# Tuning a nanobody against a HicA family toxin

The surface this nanobody covers combines strand residues, part of a helix and neighbouring loops, and it is rich in charged and polar side chains. It belongs to a bacterial HicA family toxin from a type II toxin-antitoxin system.

Target sequence: MPAITPKKILKFLRRKGFYISRQSGSHMILHHEKDATKRVTIPIHNKDLKQGTLTSILKQAGIEKKEIFKRQ

Starting nanobody: QVQLVESGGGLVQAGGSLRLSCAASGYLSKDYVVGWFRQAPGKEREGVAAMFLSDDEPLYADSVKGRFTISRDKGKNTVYLQMDSLKPEDTATYYCAARNISLPLSEWTQWGQGTQVTVSS

The predicted pose of the binder on its target:
């Protein structure tokens, strides 16, 4: 699984219809523009996401890991 | 396995109110999200509200903000949808659903049978 930063996963999630709703301390909280039942929490830092954190983000977003490996 | 049962649907005049209940048969941990969905004939099912049990944050679709309120019992086994200022376009079958965020796919795996809400003009 390739390394990905919070900035890159945020860019990917924006293409999937998520937007920043608020910042809570060291995290961004994202909501979905068309699905009132989706919320994603992303840490704010410049390092690669730990694999467990990335997995959690994708689960919250309802996105399979292989979708982030597709050419952009 | 958690089983979900909706109640509180019915026929109501436009401008009226209804309170839907979603009773869970098992423990809903803080890893769960409970959502309310609705589906009118000929339309796709849509999410209208959700509550994240980790921090009790409610989320609402734009079409129901300010009119609908999701809440839960302190015992954490029942979630409510208070529906005020009802309009004919709110007519639908309402479903409660739950998902555990620890599952491999973040999908709604527990669904109630649905309760009908009909709003007459």
């Amino acid at each position: 699984m390739p390394a990905i930063t919070p900035k890159k996963i945020l860019k990917f999630l924006r293409r999937k219809g998520f937007y920043i709703s608020r910042q809570s301390g060291s995290h961004m909280i994202l909501h979905h523009e068309k699905d009132a039942t989706k919320r994603v929490t992303i840490p704010i830092h410049n390092k690669d996401l730990k694999q467990g954190t990335l997995t959690s983000i994708l689960k919250q977003a309802g996105i399979e890991k292989k979708e982030i490996f597709k050419r952009q | 396995q958690v089983q979900l049962v909706e109640s509180g649907g019915g026929l109501v005049q436009a401008g009226g109110s209804l309170r839907l209940s979603c009773a869970a048969s098992g423990y809903l941990s803080k890893d769960y999200v409970v959502g309310w969905f609705r589906q009118a004939p000929g339309k796709e099912r849509e999410g209208v509200a959700a509550m994240f049990l980790s921090d009790d944050e409610p989320l609402y679709a734009d079409s129901v903000k300010g009119r609908f309120t999701i809440s839960r019992d302190k015992g954490k086994n029942t979630v409510y949808l208070q529906m005020d200022s009802l309009k004919p376009e709110d007519t639908a079958t309402y479903y409660c659903a739950a998902r555990n965020i620890s599952l491999p796919l973040s999908e709604w795996t527990q669904w109630g049978q649905g309760t009908q809400v009909t709003v007459s003009s």

On the target, the patch comprises R22, H31, K38 and R39 in strands, helical residues L58 to Q60, and loop residues K34 to T37 and G62 to E64. Numbering runs sequentially along each chain, without an antibody scheme. All structures and binding effects here are computed, and none was measured at the bench.

## Trial 1: F52L and L59I

Both mutations sit in the binder's CDR2. The starting design has no reliable placement on the target, so the old contacts are unknown. Computed binding goes down. The variant cannot be placed either, leaving the loss unexplained.

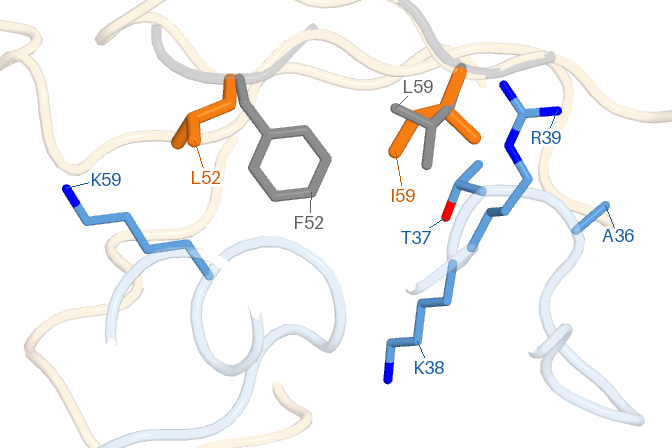
F52L and L59I near target A36 to R39 and K59, with the old binder overlaid on the new pose, old side chains gray, new ones orange and target residues blue. The close-ups each come from a single predicted structure, whose polar contacts are dashed; the text follows the consensus of the predictions, so the two can differ.

## Trial 2: E57G and S106V

Again from the start, with no known contacts, CDR2 loses a carboxylate and CDR3 trades a serine for valine. The pair is expected to hurt. The pose stays uncertain, and neither mutation can be singled out.

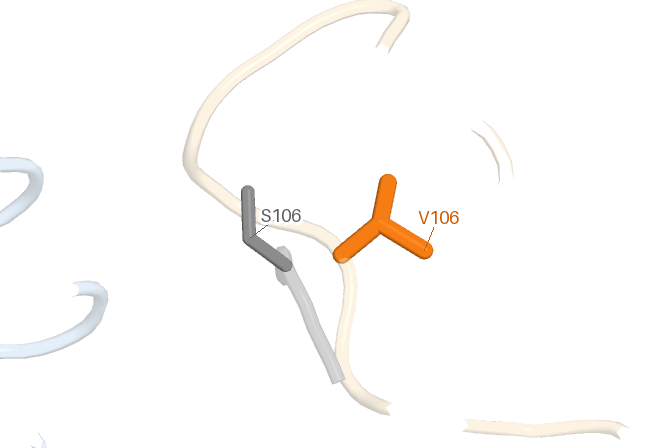
S106V, with the old binder overlaid on the new pose and no target residue close enough to draw.

## Trial 3: E57L

Binder E57, whose partners are unknown, becomes a hydrophobic leucine. This is a predicted loss, still without a dependable pose. Both replacements tried here remove a negative charge, which may matter against such a basic patch.

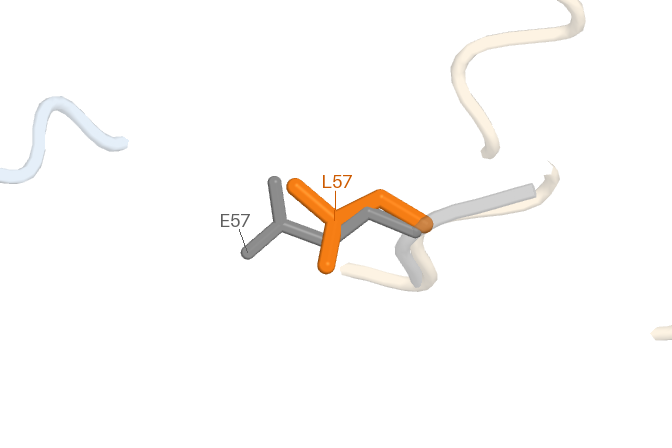
E57L, with the old binder superposed on the new pose and no target residue in drawing range.

## Trial 4: D55T

Another CDR2 acid with no assignable contacts becomes a neutral, branched threonine. The mutation is predicted to weaken binding. Lost charge is a possible reason, though the complex is too uncertain to show it.

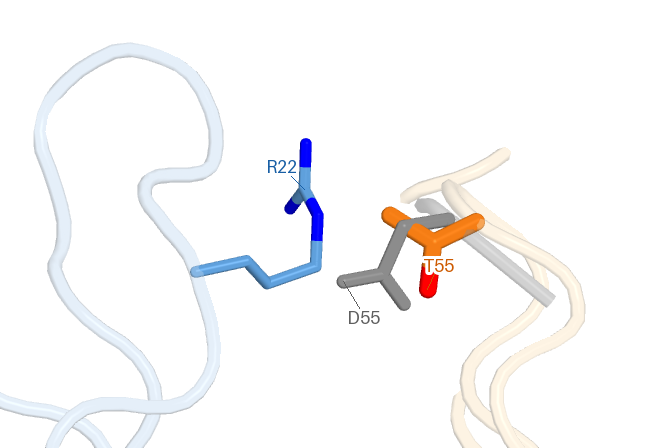
D55T near target R22, with the old binder overlaid on the new pose.

## Trial 5: D55Q and I101P

Binder D55 becomes a neutral amide, while CDR3 receives a backbone-restricting proline. Neither old residue has known partners. Computed binding falls, with no trustworthy pose to explain why, and the starting design remains the incumbent.

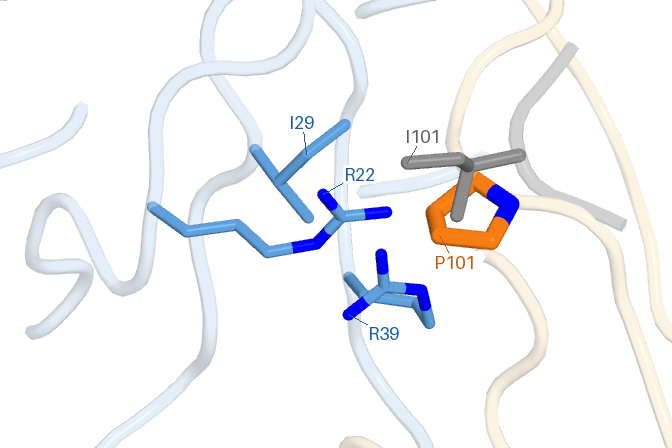
I101P near target R22, I29 and R39, with the old binder overlaid on the new pose.

## Trial 6: F52Y

This mutation adds a hydroxyl to binder F52, whose contacts are unresolved. The result is a predicted gain, and F52Y is carried forward.

The nanobody now has a credible pose, in which Y52 lies against target R39 and hydrogen bonds to the backbone of target T37 and R39. The hydroxyl probably fixes the ring in place through bonds that phenylalanine cannot make.

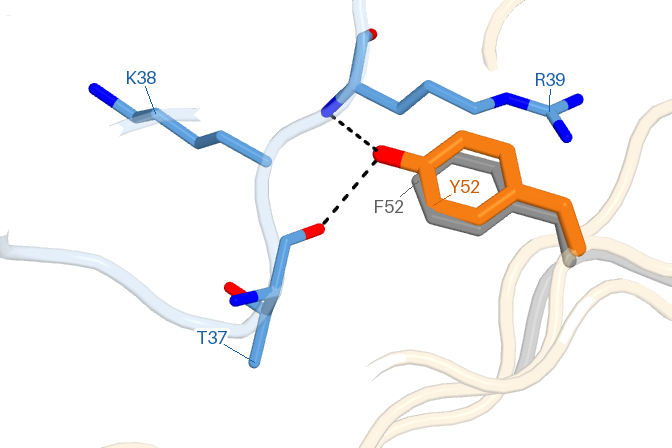
F52Y beside target T37, K38 and R39.

## Trial 7: S102A

In the binder's CDR3, S102 only grazes target K59. Removing its hydroxyl leaves predicted binding about the same, so the incumbent keeps serine. Alanine makes the same faint contact, suggesting that the hydroxyl contributes little.

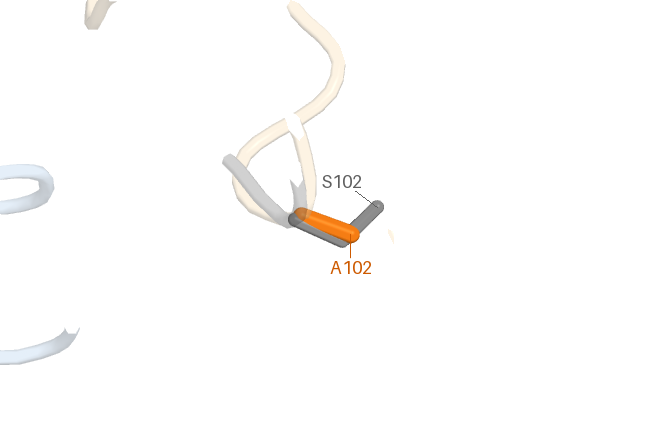
S102A, with no target residue near enough to draw.

## Trial 8: L59I

Binder L59 rests against target H31 and A36, and isoleucine moves its branch point closer to the backbone. The change is expected to hurt and is dropped. The pose becomes unreliable again. Since the two residues match in size and are both hydrophobic, shape is the likely cause.

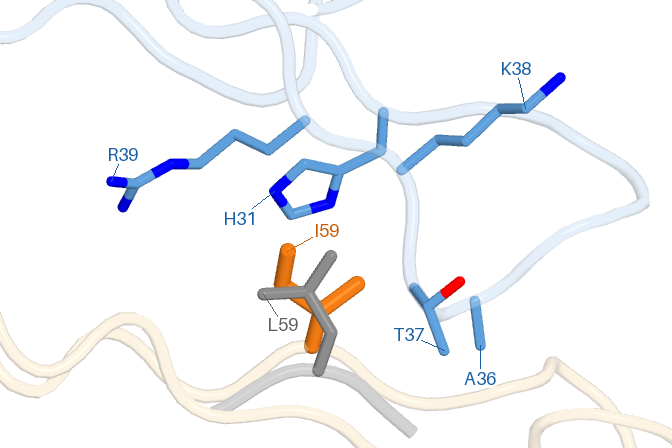
L59I with target H31 and A36 to R39.

## Trial 9: D55E

Binder D55 forms a salt bridge with target R39. Glutamate keeps the charge and adds a methylene. Computed binding drops sharply, and no dependable pose remains.

Charge alone therefore seems insufficient. Together with the threonine and glutamine variants, this suggests that the position needs a carboxylate at aspartate's shorter reach.

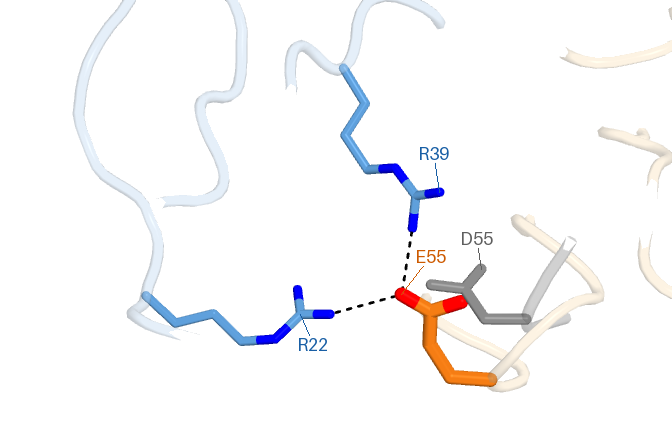
D55E near target R22 and R39.

## Trial 10: I101Q and L105V

Both mutations are in CDR3, where I101 brushes target K59 and L105 has no persistent partner. Together they are predicted to strengthen binding, and both join F52Y in the incumbent.

V105 packs against target K38 and Q60 and makes a backbone-to-backbone hydrogen bond with target K59, while Q101 only skims target R39. The contacts point toward valine, but the paired change cannot establish which mutation is responsible.

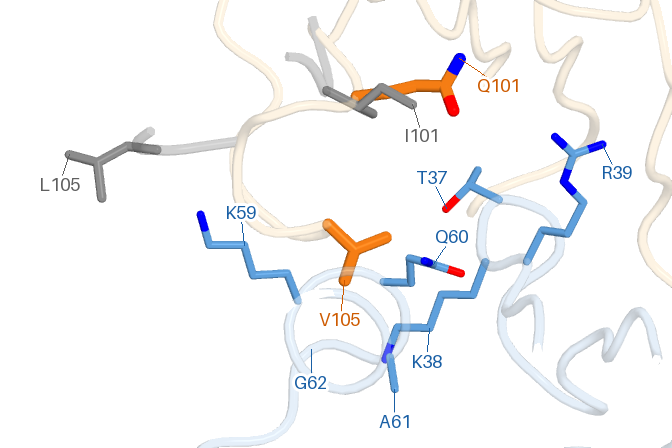
I101Q and L105V near target T37 to R39 and K59 to G62, with the old binder overlaid on the new pose.

## Trial 11: Y52L

Binder Y52 bonds to the backbone of target T37 and R39 and leans on the latter. Leucine has neither its ring nor its hydroxyl. A large predicted loss follows, and the nanobody can no longer be placed reliably. This supports reading tyrosine as an anchor that hydrophobic bulk cannot replace.

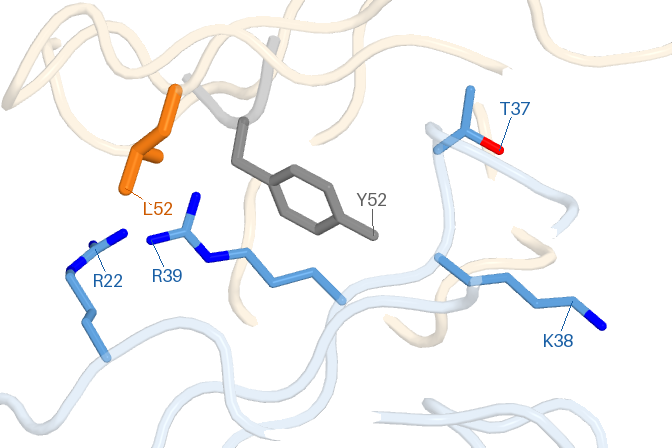
Y52L with target R22, T37, K38 and R39.

## Trial 12: W108Q

The bulky CDR3 residue W108, which packs against target T37, becomes a slimmer, polar glutamine. Computed binding goes up markedly, and the mutation is kept.

Q108 hydrogen bonds to the backbone of target K59, and the pose shifts. Binder V33 now meets target T37, binder F37 meets target D35, and binder G47 pairs its backbone with that of target K34. In exchange, binder E57 loses its hydrogen bond to target H31, binder L59 leaves target A36, and binder V105 leaves target K38. Removing the indole plausibly lets the target loop settle against the nanobody framework, so the benefit may extend well beyond glutamine's own bond.

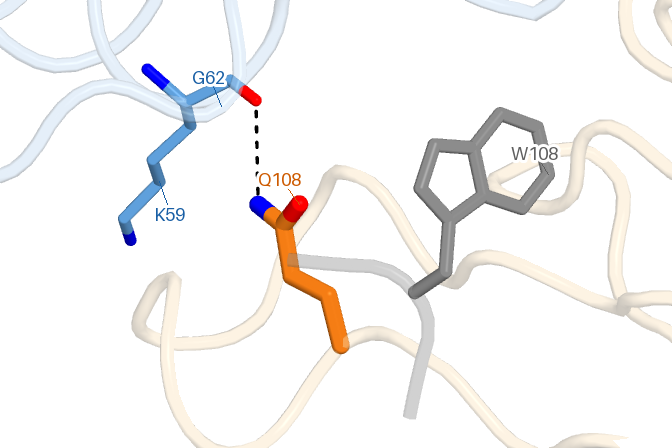
W108Q near target K59 and G62, with the old binder overlaid on the new pose.

## Trial 13: S102A

In the shifted pose, binder S102 hydrogen bonds through its backbone to target K59. Alanine produces essentially no predicted change, and serine stays. The bond survives, as one would expect of a contact that does not use the side chain.

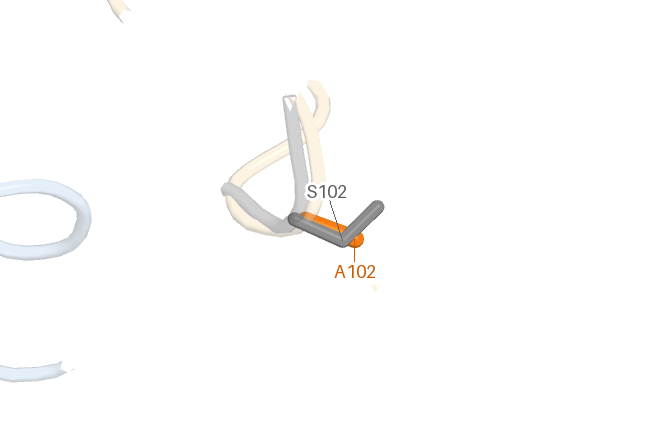
S102A, with no target residue within drawing distance.

## Trial 14: Y52H and V105T

Binder Y52 now bonds to the target backbone from A36 to R39 and packs against T37 and R39 there. Binder V105 sits against target G62, I63 and E64. Replacing them with histidine and threonine is expected to hurt badly, and the incumbent stands.

H52 retains only the bond to target T37 and the packing on R39, while T105 touches only target G62. Binder G47 and A50 lose their contacts with target A36, and binder E57 gains packing on target R39 as binder L59 loses it. Histidine may be too short to reproduce tyrosine's bonds, although this trial does not separate the two mutations.

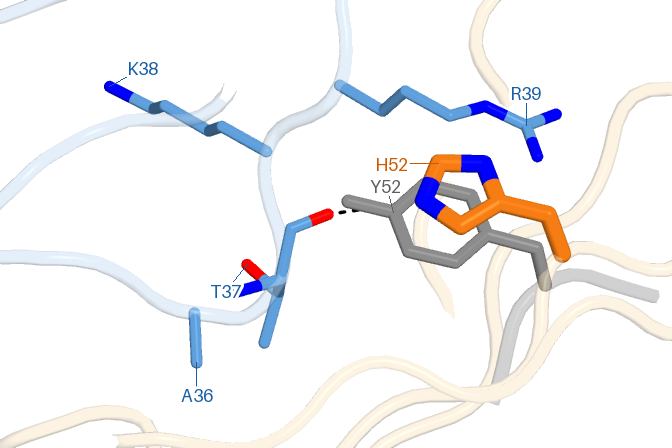
Y52H beside target A36, T37, K38 and R39.

## Trial 15: K30S

Binder K30, in CDR1, has no lasting contact with the target. Shortening it to serine leaves computed binding roughly level, and the mutation is not adopted. Serine finds no partner either, so the position probably lies outside the working interface.

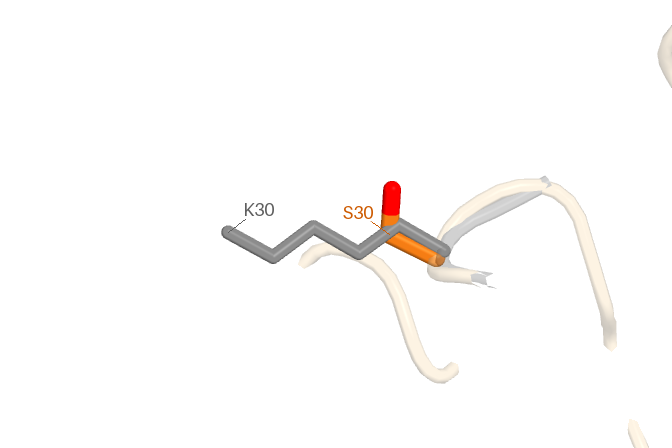
K30S, with no target residue close enough to show.

## Trial 16: V105T

This time V105T is made alone, swapping a methyl for a hydroxyl where the binder meets target G62, I63 and E64. It is predicted to weaken binding, so valine stays.

T105 keeps only the contact with G62. The side chains are nearly the same shape, which implicates polarity. The loss is milder than in trial 14, suggesting that Y52H did additional harm there.

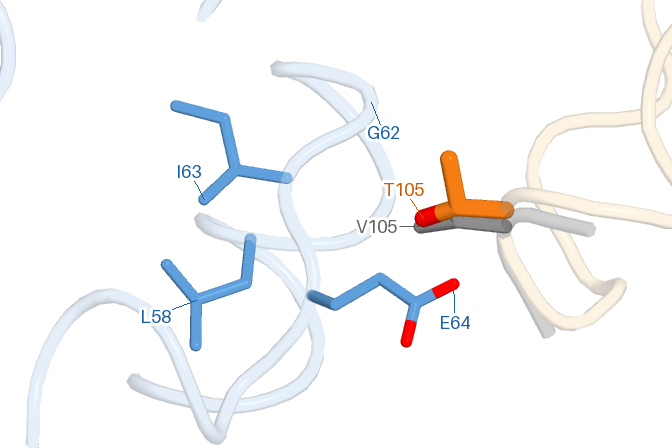
V105T with target L58, G62, I63 and E64.

## What this target wants from a binder

The best design comes from trial 12 and carries F52Y, I101Q, L105V and W108Q. It shows a large predicted gain over the start, with moderate confidence in the modelled interface.

Final nanobody: QVQLVESGGGLVQAGGSLRLSCAASGYLSKDYVVGWFRQAPGKEREGVAAMYLSDDEPLYADSVKGRFTISRDKGKNTVYLQMDSLKPEDTATYYCAARNQSLPVSEQTQWGQGTQVTVSS

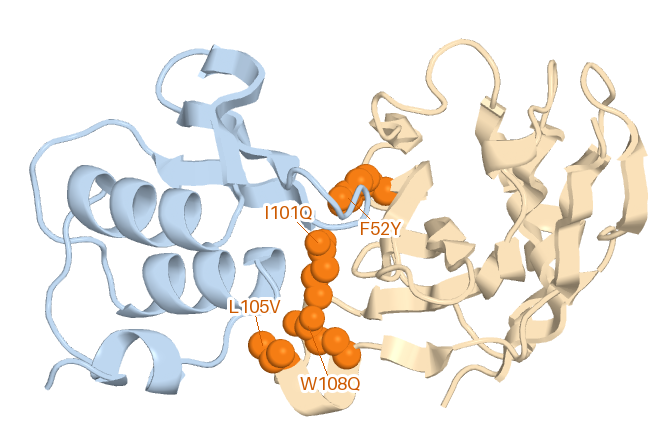
The final complex, with the target pale blue, the binder pale orange and side chains that differ from the start as orange spheres.

The predictions favor a binder that hydrogen bonds to exposed target backbone. Tyrosine at binder position 52 serves the target stretch from A36 to R39, and glutamine at 108 reaches target K59. Binder R99, never varied, bonds to the backbone of target T37, K59 and Q60.

They also favor CDR2 acids facing the target's arginines: a short aspartate at 55 for R39, and glutamate at 57 for R22 and R39. Nonpolar packing completes the fit, with leucine at 59 against target H31 and R39, and valine at 105 against target G62 to E64. Binder V33, F37, G47 and A50 cradle the target loop from K34 to T37, though their preferences are untested.

Binder positions 30 and 102 tolerate the small replacements tried. The changes to avoid, on these predictions, are losing the tyrosine at 52, lengthening or neutralizing D55, removing the acid at 57, moving the branch at 59, making 105 polar and restoring tryptophan at 108.